# Mutating a helical minibinder against a DUF4305 protein

The target was a DUF4305 domain-containing protein from Bacillaceae, possibly a single domain of it: MRTSPFFMSGLYTVMGVLFTWLAIHYSSEYGVTGIWTLITMLVATFDFANAIKYYRLHRHIKKYKK

The starting minibinder had 91 residues: NEEEEEEEEAEYIIQILVLIIQFIIIIAPQTKSKKVKRKLKKLLKELKKILKDLAKKTESEEAKEQAEGALEILDIVLEELEKEIEEAESQ

Co-folded model of the target and the binder:
């Protein structure tokens, strides 16, 4: 059984939420423009972007591309 | 050894490495030890090398884009870790 795009989408969504929570926490500790706040925001964005990509891939795979 | 099936394993390994890198990014700002930060920096550099190699081997465009995105974030994290280590050594 291969890696499901839907599972990967869910995984990245969870990671994106976690990093968003971390960014909020780091915003109060390091400031909104603190470097770790910015890094966690970038990772959250990366995670959400991948979640969207895998979700769209899941919907397009209904033809069994693999 | 026998890494003949690297095409499929490369895709899985890229996904795993991206996840591991994210966990290290969680840990990196929480440690106060210079020694741990240096170890994390070294580990991220090794993961960066491995991820670059896997990105070249995989033919999956999704995995390749994932690896490239993670590499960009890795560069930023490595730069910040280096600055933090230097600041800790100076202070």

The site was mostly helical and hydrophobic. Target Met15, Phe19, Val43 and Phe46 formed its middle, beside the charged Asp47. Target Tyr26, Tyr30 and Trp36 lay toward one end, and target Met8, Tyr12 and Tyr54 toward the other. The binder covered this surface with helices 1 and 3.

All structures and binding outcomes here were computed, with no measurements behind them. Each design was made from, and compared with, the best so far, called the incumbent. Residues belong to the binder unless marked as the target's.

## Design 1

Pro29Phe and Glu84Phe together were predicted to weaken binding. Pro29 in helix 1 had rested against target Tyr26 and Trp36, while Glu84 in helix 3 had hydrogen-bonded to the same tryptophan. The new rings may have crowded it, but the complex could not be modelled reliably enough to tell.

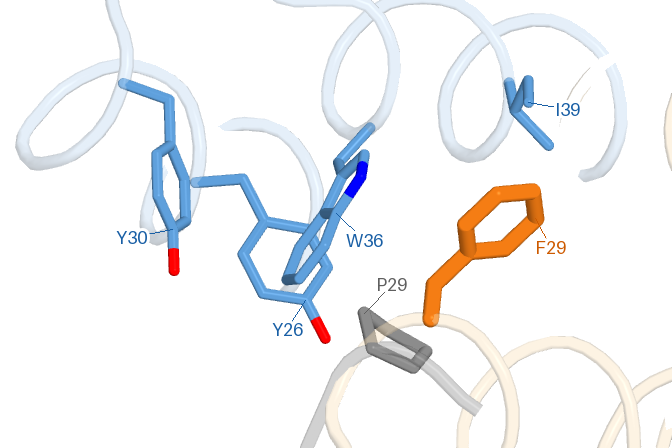
Pro29Phe with target Tyr26, Tyr30 and Trp36, showing the old side chain in gray, the new in orange and target residues in blue. Only one of the repeated predictions is pictured each time, with dashes for its possible hydrogen bonds; some don't hold up in repeat predictions, and the text doesn't count them.

## Design 2

With Glu8Arg, Gln22Thr, Glu65Lys and Gln66Leu, predicted affinity fell. In the incumbent, Gln22 in helix 1 hydrogen-bonded to target Asp47. On helix 3, Gln66 bonded to target Tyr12 and Tyr54, and Glu65 formed a salt bridge with target Lys53, which a lysine would be expected to repel. No dependable structure emerged to show which change mattered.

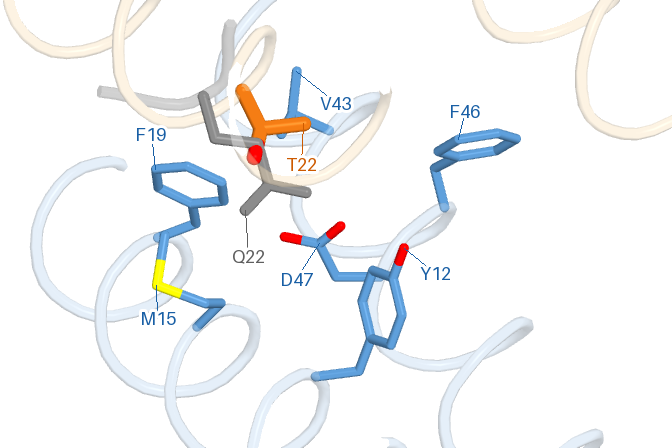
Gln22Thr with target Met15, Phe19, Val43 and Asp47.

## Design 3

Glu11Gln, Gln15Ile, Ile26Val and Pro29Glu, all in helix 1, left predicted affinity about the same. Ile15 reached beyond target Met8 to target Tyr12 and Tyr54, Val26 kept the isoleucine's partners, and Glu29 hydrogen-bonded to target Tyr26 and Tyr30. Packing lost at Ile25 and Ala28 may have offset these gains. The starting design remained the incumbent.

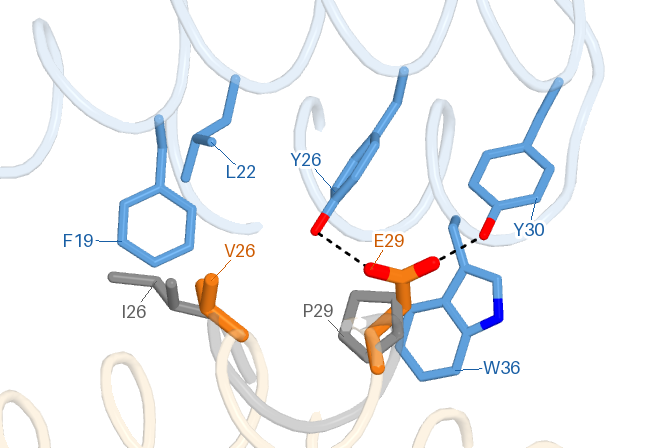
Pro29Glu and Ile26Val with target Phe19, Leu22, Tyr26, Tyr30 and Trp36.

## Design 4

Glu8Ala, Gln15Asn and Gln66Ile were predicted to strengthen binding, and this design became the incumbent. The hydrogen bonds to target Tyr12 and Tyr54 passed from Gln66 on helix 3 to Asn15 on helix 1. Ile66 lay against target Asn50 and Tyr54, and Glu11 gained a hydrogen bond to that tyrosine. Ala8 made no steady contact.

A tyrosine offers both a hydroxyl for bonding and a ring for packing, so a short amide and a hydrophobic neighbor may have divided the work well. None of these mutations was tested alone.

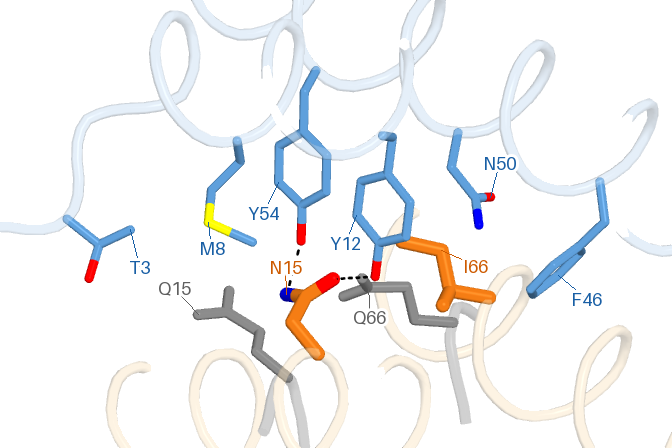
Gln66Ile and Gln15Asn with target Met8, Tyr12, Asn50 and Tyr54.

## Design 5

Predicted affinity rose with Leu17Gly, Leu19Phe, Pro29Ala and Thr58Val, and all were carried forward. In helix 1, Leu19 had touched target Leu11 and Met15; the larger Phe19 also reached target Met8 and Tyr12. Ala29 kept the proline's packing, and its backbone bonded to target Tyr30. Gly17 and the loop residue Val58 had no lasting target contact. Fuller coverage by the aromatic ring was a plausible, unisolated contributor.

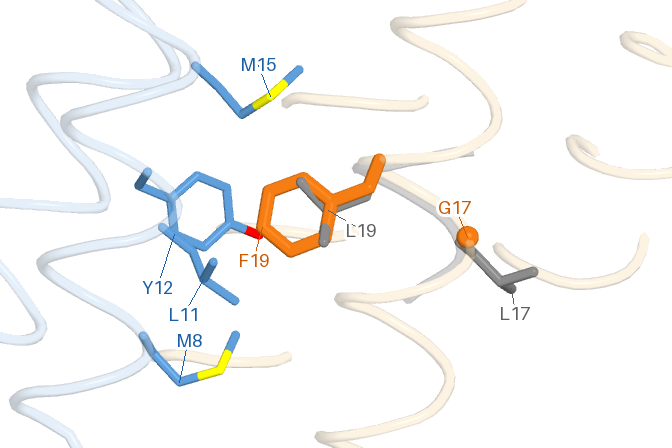
Leu19Phe and Leu17Gly with target Met8, Leu11, Tyr12 and Met15.

## Design 6

Gln22Asp, Ala29Glu and Ile73Leu made little difference to predicted affinity and were not kept. Asp22 lost the hydrogen bond to target Asp47 and put a like charge beside it, while Leu73 lost touch with target Phe46. Glu29 bonded to target Tyr26 and Tyr30, although it approached the target's own Glu29. Those bonds may have compensated, but the contacts did not fully explain this tolerance.

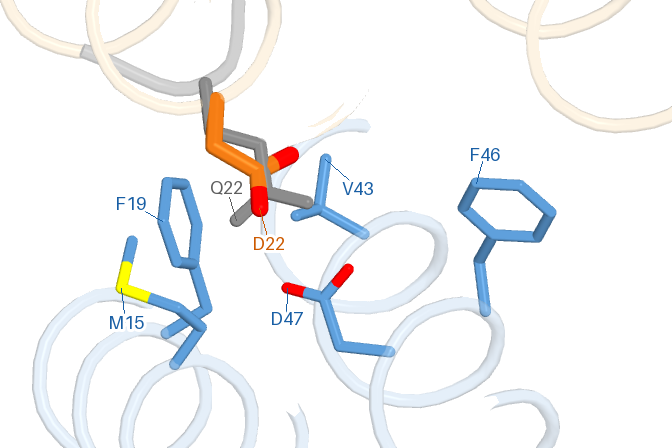
Gln22Asp with target Met15, Phe19 and Asp47.

## Design 7

The combination of Asn15Glu, Ile25Met, Ala29Ile and Ile66Thr was predicted to weaken binding. Glu15 still bonded to target Tyr12 and Tyr54, and Thr66 added hydrogen bonds to target Asn50, Lys53 and Tyr54. However, target Tyr54 lost its packing with position 66 and its bond to Glu11, and Ile29 lacked the backbone bond to target Tyr30. New polar contacts must repay the cost of shedding water, which these may not have done.

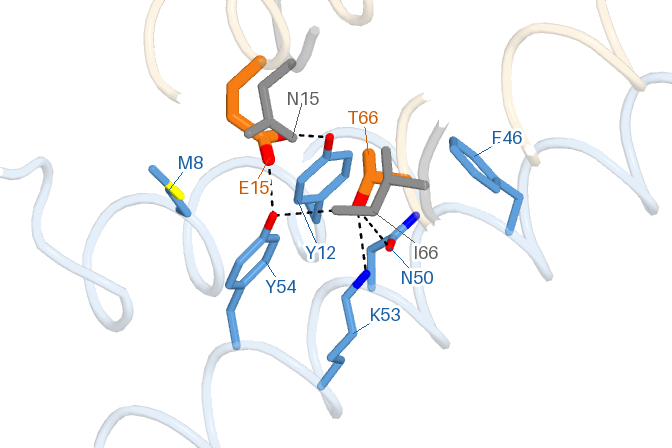
Asn15Glu and Ile66Thr with target Tyr12, Asn50, Lys53 and Tyr54.

## Design 8

After Asn15Val and Phe23Tyr, predicted affinity fell. Valine has no polar side-chain group, and the bonds to target Tyr12 and Tyr54 disappeared, as did the bond from Glu11. Further along helix 1, Tyr23 gave up the phenylalanine's contact with target Met15. Either mutation could have been responsible.

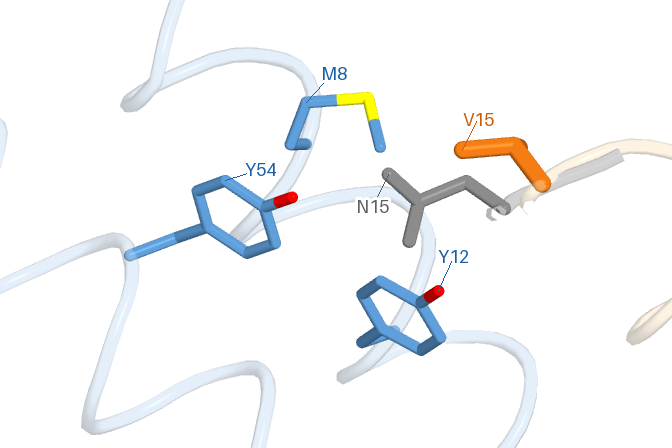
Asn15Val with target Met8, Tyr12 and Tyr54.

## Design 9

Pairing Asn15Asp with Ile26Leu was predicted to weaken binding. Asp15 preserved the asparagine's hydrogen bonds, yet Glu11 again lost its bond to target Tyr54, as it had with glutamate or valine at 15. This suggested that asparagine best supported the surrounding network. Meanwhile Leu26, branched differently from isoleucine, held target Leu22 but lost target Phe19.

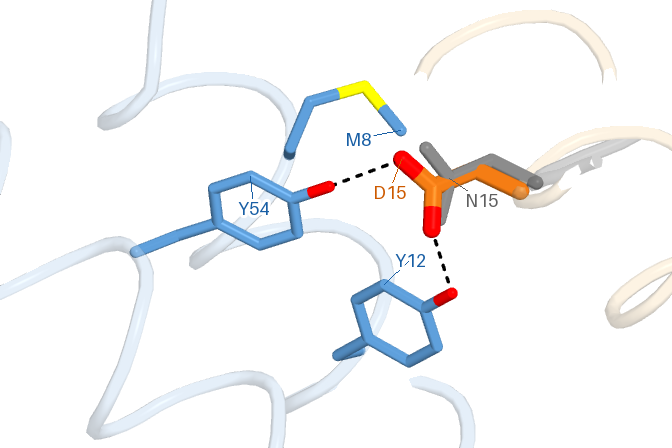
Asn15Asp with target Met8, Tyr12 and Tyr54.

## Design 10

Ile26Phe and Glu80Leu brought a fall in predicted affinity. Leu80 in helix 3 kept the contacts with target Ile35 and Trp36. Phe26, like leucine before it, lost target Phe19, and Phe23 separated from target Met15. Since valine had preserved the isoleucine's contacts, position 26 appeared to suit a beta-branched side chain, one that forks next to the backbone.

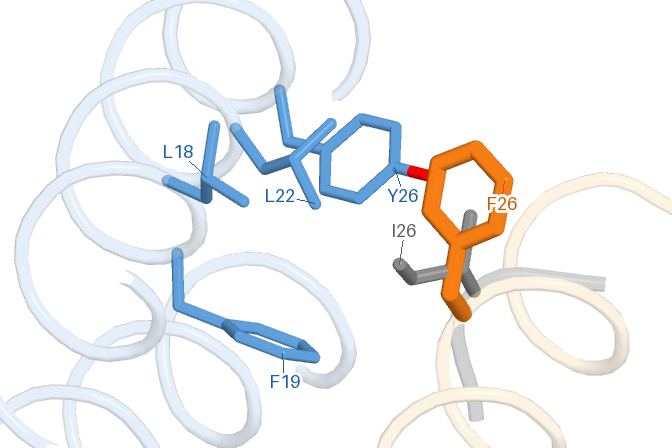
Ile26Phe with target Leu18, Phe19, Leu22 and Tyr26.

## Design 11

With Gln22Ser, Ala28Arg, Gly69Asn and Val77Ala, predicted affinity fell sharply. Gln22 had lain across the middle of the site, Ala28 and Val77 against target Trp36, and Gly69 just within reach of target Phe46. Shrinking packed side chains while adding polar bulk near aromatic rings probably spoiled the fit, though the binder could not be placed with confidence.

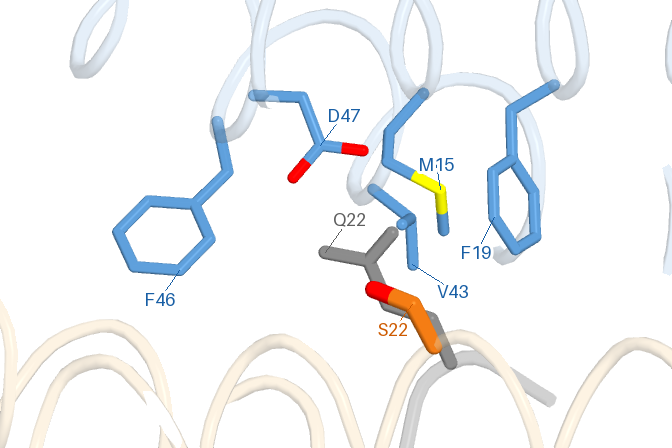
Gln22Ser with target Met15, Phe19, Val43 and Asp47.

## Design 12

Gln22Asn, Glu65Thr, Ile73Glu and Glu84Leu were predicted to weaken binding greatly. Ile73 in helix 3 had covered target Val43 and Phe46, a costly place to bury a charge. The other mutations shortened or removed the partners of target Asp47, Lys53 and Trp36. Without a trustworthy model of the complex, these remained possible causes only.

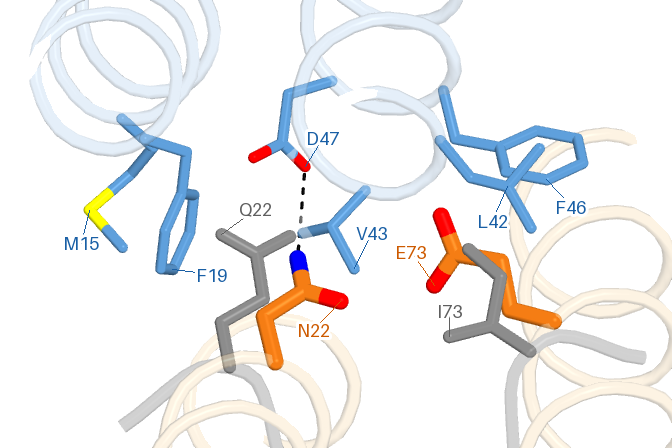
Gln22Asn and Ile73Glu with target Phe19, Val43, Phe46 and Asp47.

## Design 13

Ala63Val and Ala70Gly, both in helix 3, were predicted to strengthen binding and gave a new incumbent. Val63 had no steady target contact, and Gly70 only grazed target Phe46, where alanine had packed. Elsewhere, Glu11 settled against target Tyr54, Ile25 against target Ile39, and Ile73 against target Leu42. The helices may have seated differently; the mutated residues' own contacts did not explain the gain.

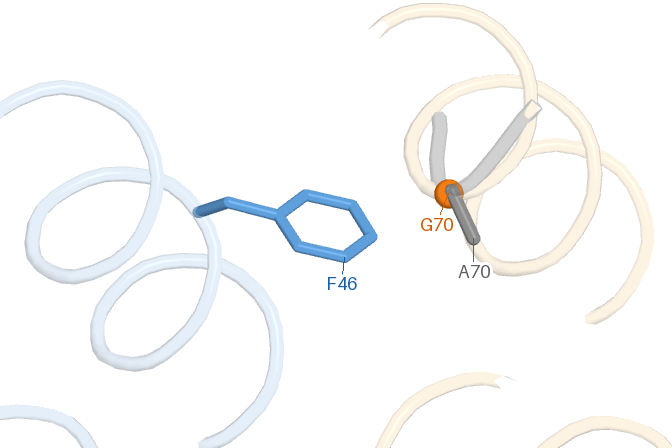
Ala70Gly with target Phe46.

## Design 14

When Glu11Met, Phe19Ala, Ala29Asp and Gln30Arg were combined in helix 1, predicted affinity fell steeply. Ala19 lost the whole patch that the ring had covered, Met11 no longer engaged target Tyr54, and Arg30 lost the glutamine's bond to target Tyr26. Asp29 bonded to target Tyr26 and Tyr30 much as the tolerated glutamate had, making it a less likely cause.

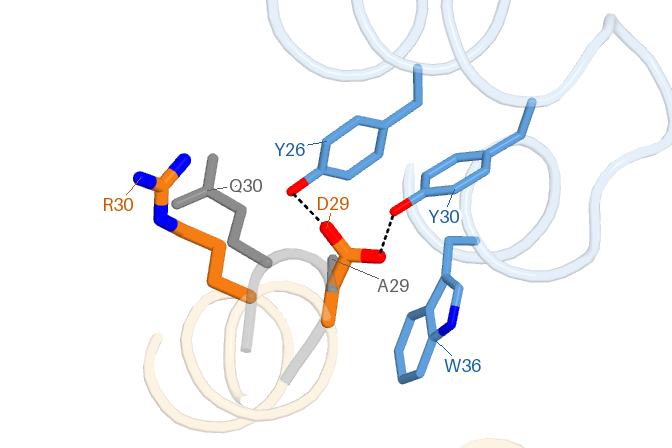
Ala29Asp and Gln30Arg with target Tyr26, Tyr30 and Trp36.

## Design 15

With Tyr12Asp alone, predicted affinity rose, and the mutation joined the incumbent. The tyrosine in helix 1 had merely brushed Thr3 in the target's N-terminal loop, whereas aspartate hydrogen-bonded to it. Here the credit belonged to a single mutation, probably because a short carboxylate suited this polar edge better than a bulky ring.

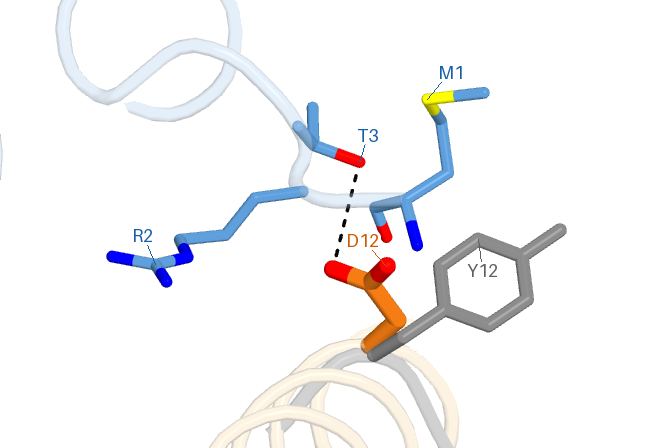
Tyr12Asp with target Met1, Arg2 and Thr3.

## Design 16

Asn15Leu, Gln22Arg and Glu80His were predicted to weaken binding severely. Leucine could not supply the asparagine's bonds to the target tyrosines. Arginine might have paired with target Asp47, but was perhaps too large for the hydrophobic surroundings, and His80 altered a partner of target Ile35 and Trp36. The modelled arrangement was too uncertain to check these ideas.

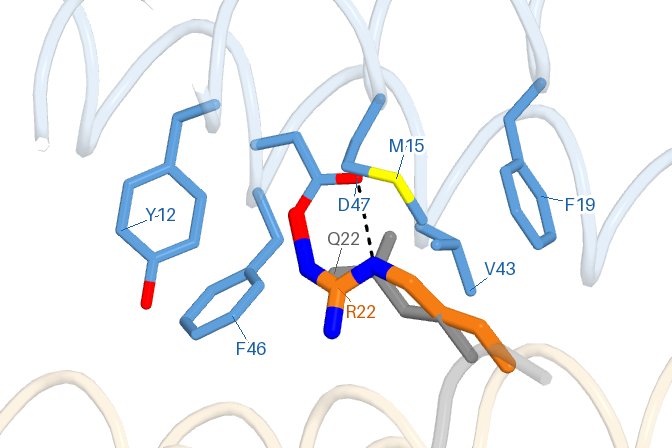
Gln22Arg with target Met15, Phe19, Val43 and Asp47.

## Design 17

Gln30Glu left predicted affinity essentially unchanged, so the incumbent stood. Both side chains touched and hydrogen-bonded to target Tyr26. They are similar in shape and either can accept a bond from a hydroxyl, which may explain why the charge mattered little.

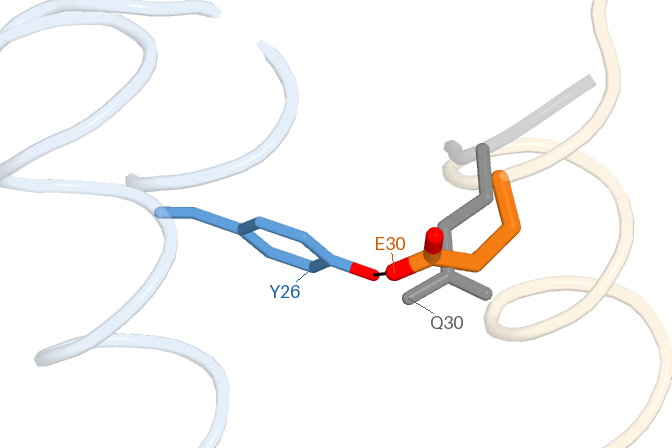
Gln30Glu with target Tyr26.

## Design 18

With Gly17Leu, Ile50Glu, Glu62Asp and Ile66Gln, predicted affinity fell. Restoring Gln66 recovered its bonds to target Tyr12 and Tyr54 but sacrificed packing against the latter, as threonine had. Ile25 also withdrew from target Trp36 and Ile39. Neither Leu17 nor Glu50 in helix 2 steadily touched the target, although they could have disturbed the binder's own fold.

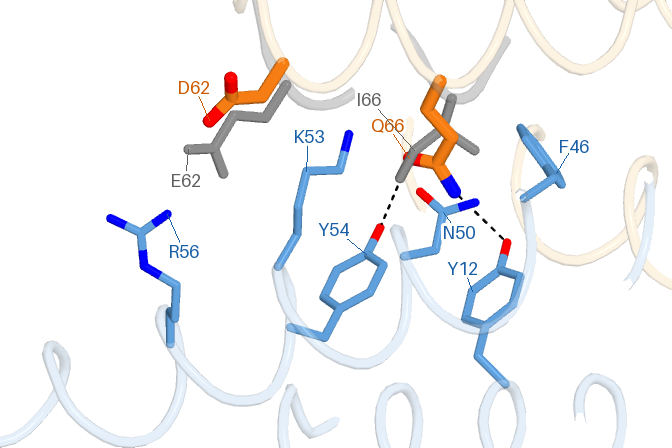
Ile66Gln and Glu62Asp with target Tyr12, Asn50, Lys53 and Tyr54.

## Design 19

Glu62Asp by itself left predicted affinity about level and was not adopted. Asp62 and Glu65 in helix 3 gained packing against target Lys53 without evident benefit. This suggested that the previous design's decline came from its other mutations.

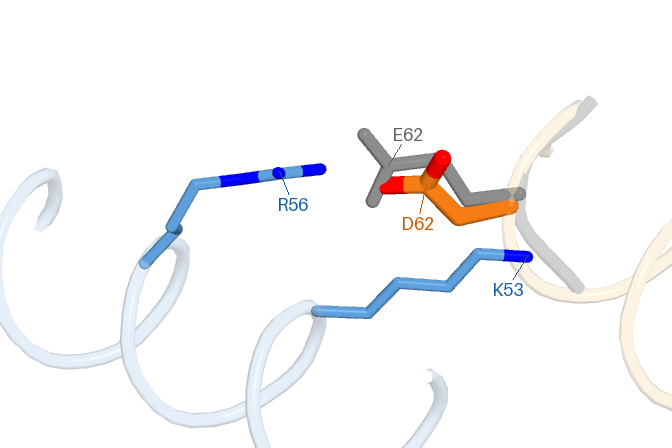
Glu62Asp with target Lys53 and Arg56.

## The best design

Design 15 was the best overall: NEEEEEEAEAEDIINIGVFIIQFIIIIAAQTKSKKVKRKLKKLLKELKKILKDLAKKVESEEVKEIAEGGLEILDIVLEELEKEIEEAESQ

It carried Glu8Ala, Tyr12Asp, Gln15Asn, Leu17Gly, Leu19Phe, Pro29Ala, Thr58Val, Ala63Val, Gln66Ile and Ala70Gly. Its predicted affinity stood far above that of the start, and its interface was modelled with confidence.

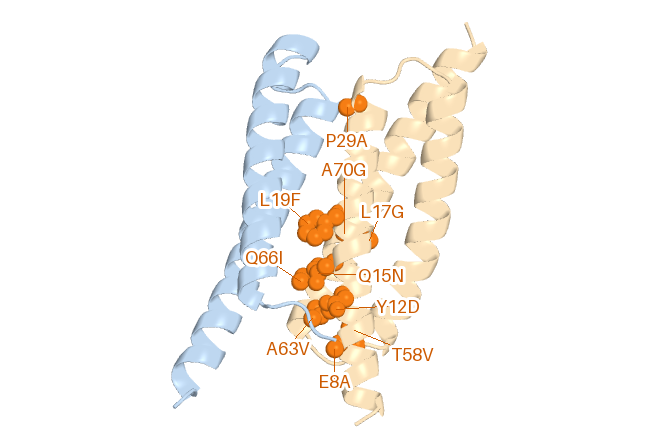
The final complex, with the target in pale blue, the binder in pale orange and side chains that differ from the start as orange spheres.

## What this target wants from a binder

The predictions favored a hydrophobic face on helices 1 and 3, with well-placed polar partners. In helix 1, that meant Phe19 and Phe23 around target Met15, and a beta-branched residue at 26 against target Phe19 and Leu22. In helix 3, Ile73, Ile76 and Val77 covered the stretch from target Trp36 to Phe46, with Glu80 and Glu84 beside the tryptophan.

Around target Tyr12 and Tyr54, they favored hydrogen bonds from Asn15 and Glu11 together with packing from Ile66. Near target Tyr26, position 29 accommodated alanine or glutamate, and position 30 glutamine or glutamate. Asp12, facing target Thr3, was the only gain isolated by a single mutation; most other preferences were inferred from combinations.

Glutamine was the safest choice at 22, where it both packed and bonded to target Asp47. Every design that replaced it had lower predicted affinity except the one with aspartate. The predictions also argued against shrinking Phe19, charging position 73, crowding target Trp36, or trading the packing of Ile66 for extra hydrogen bonds.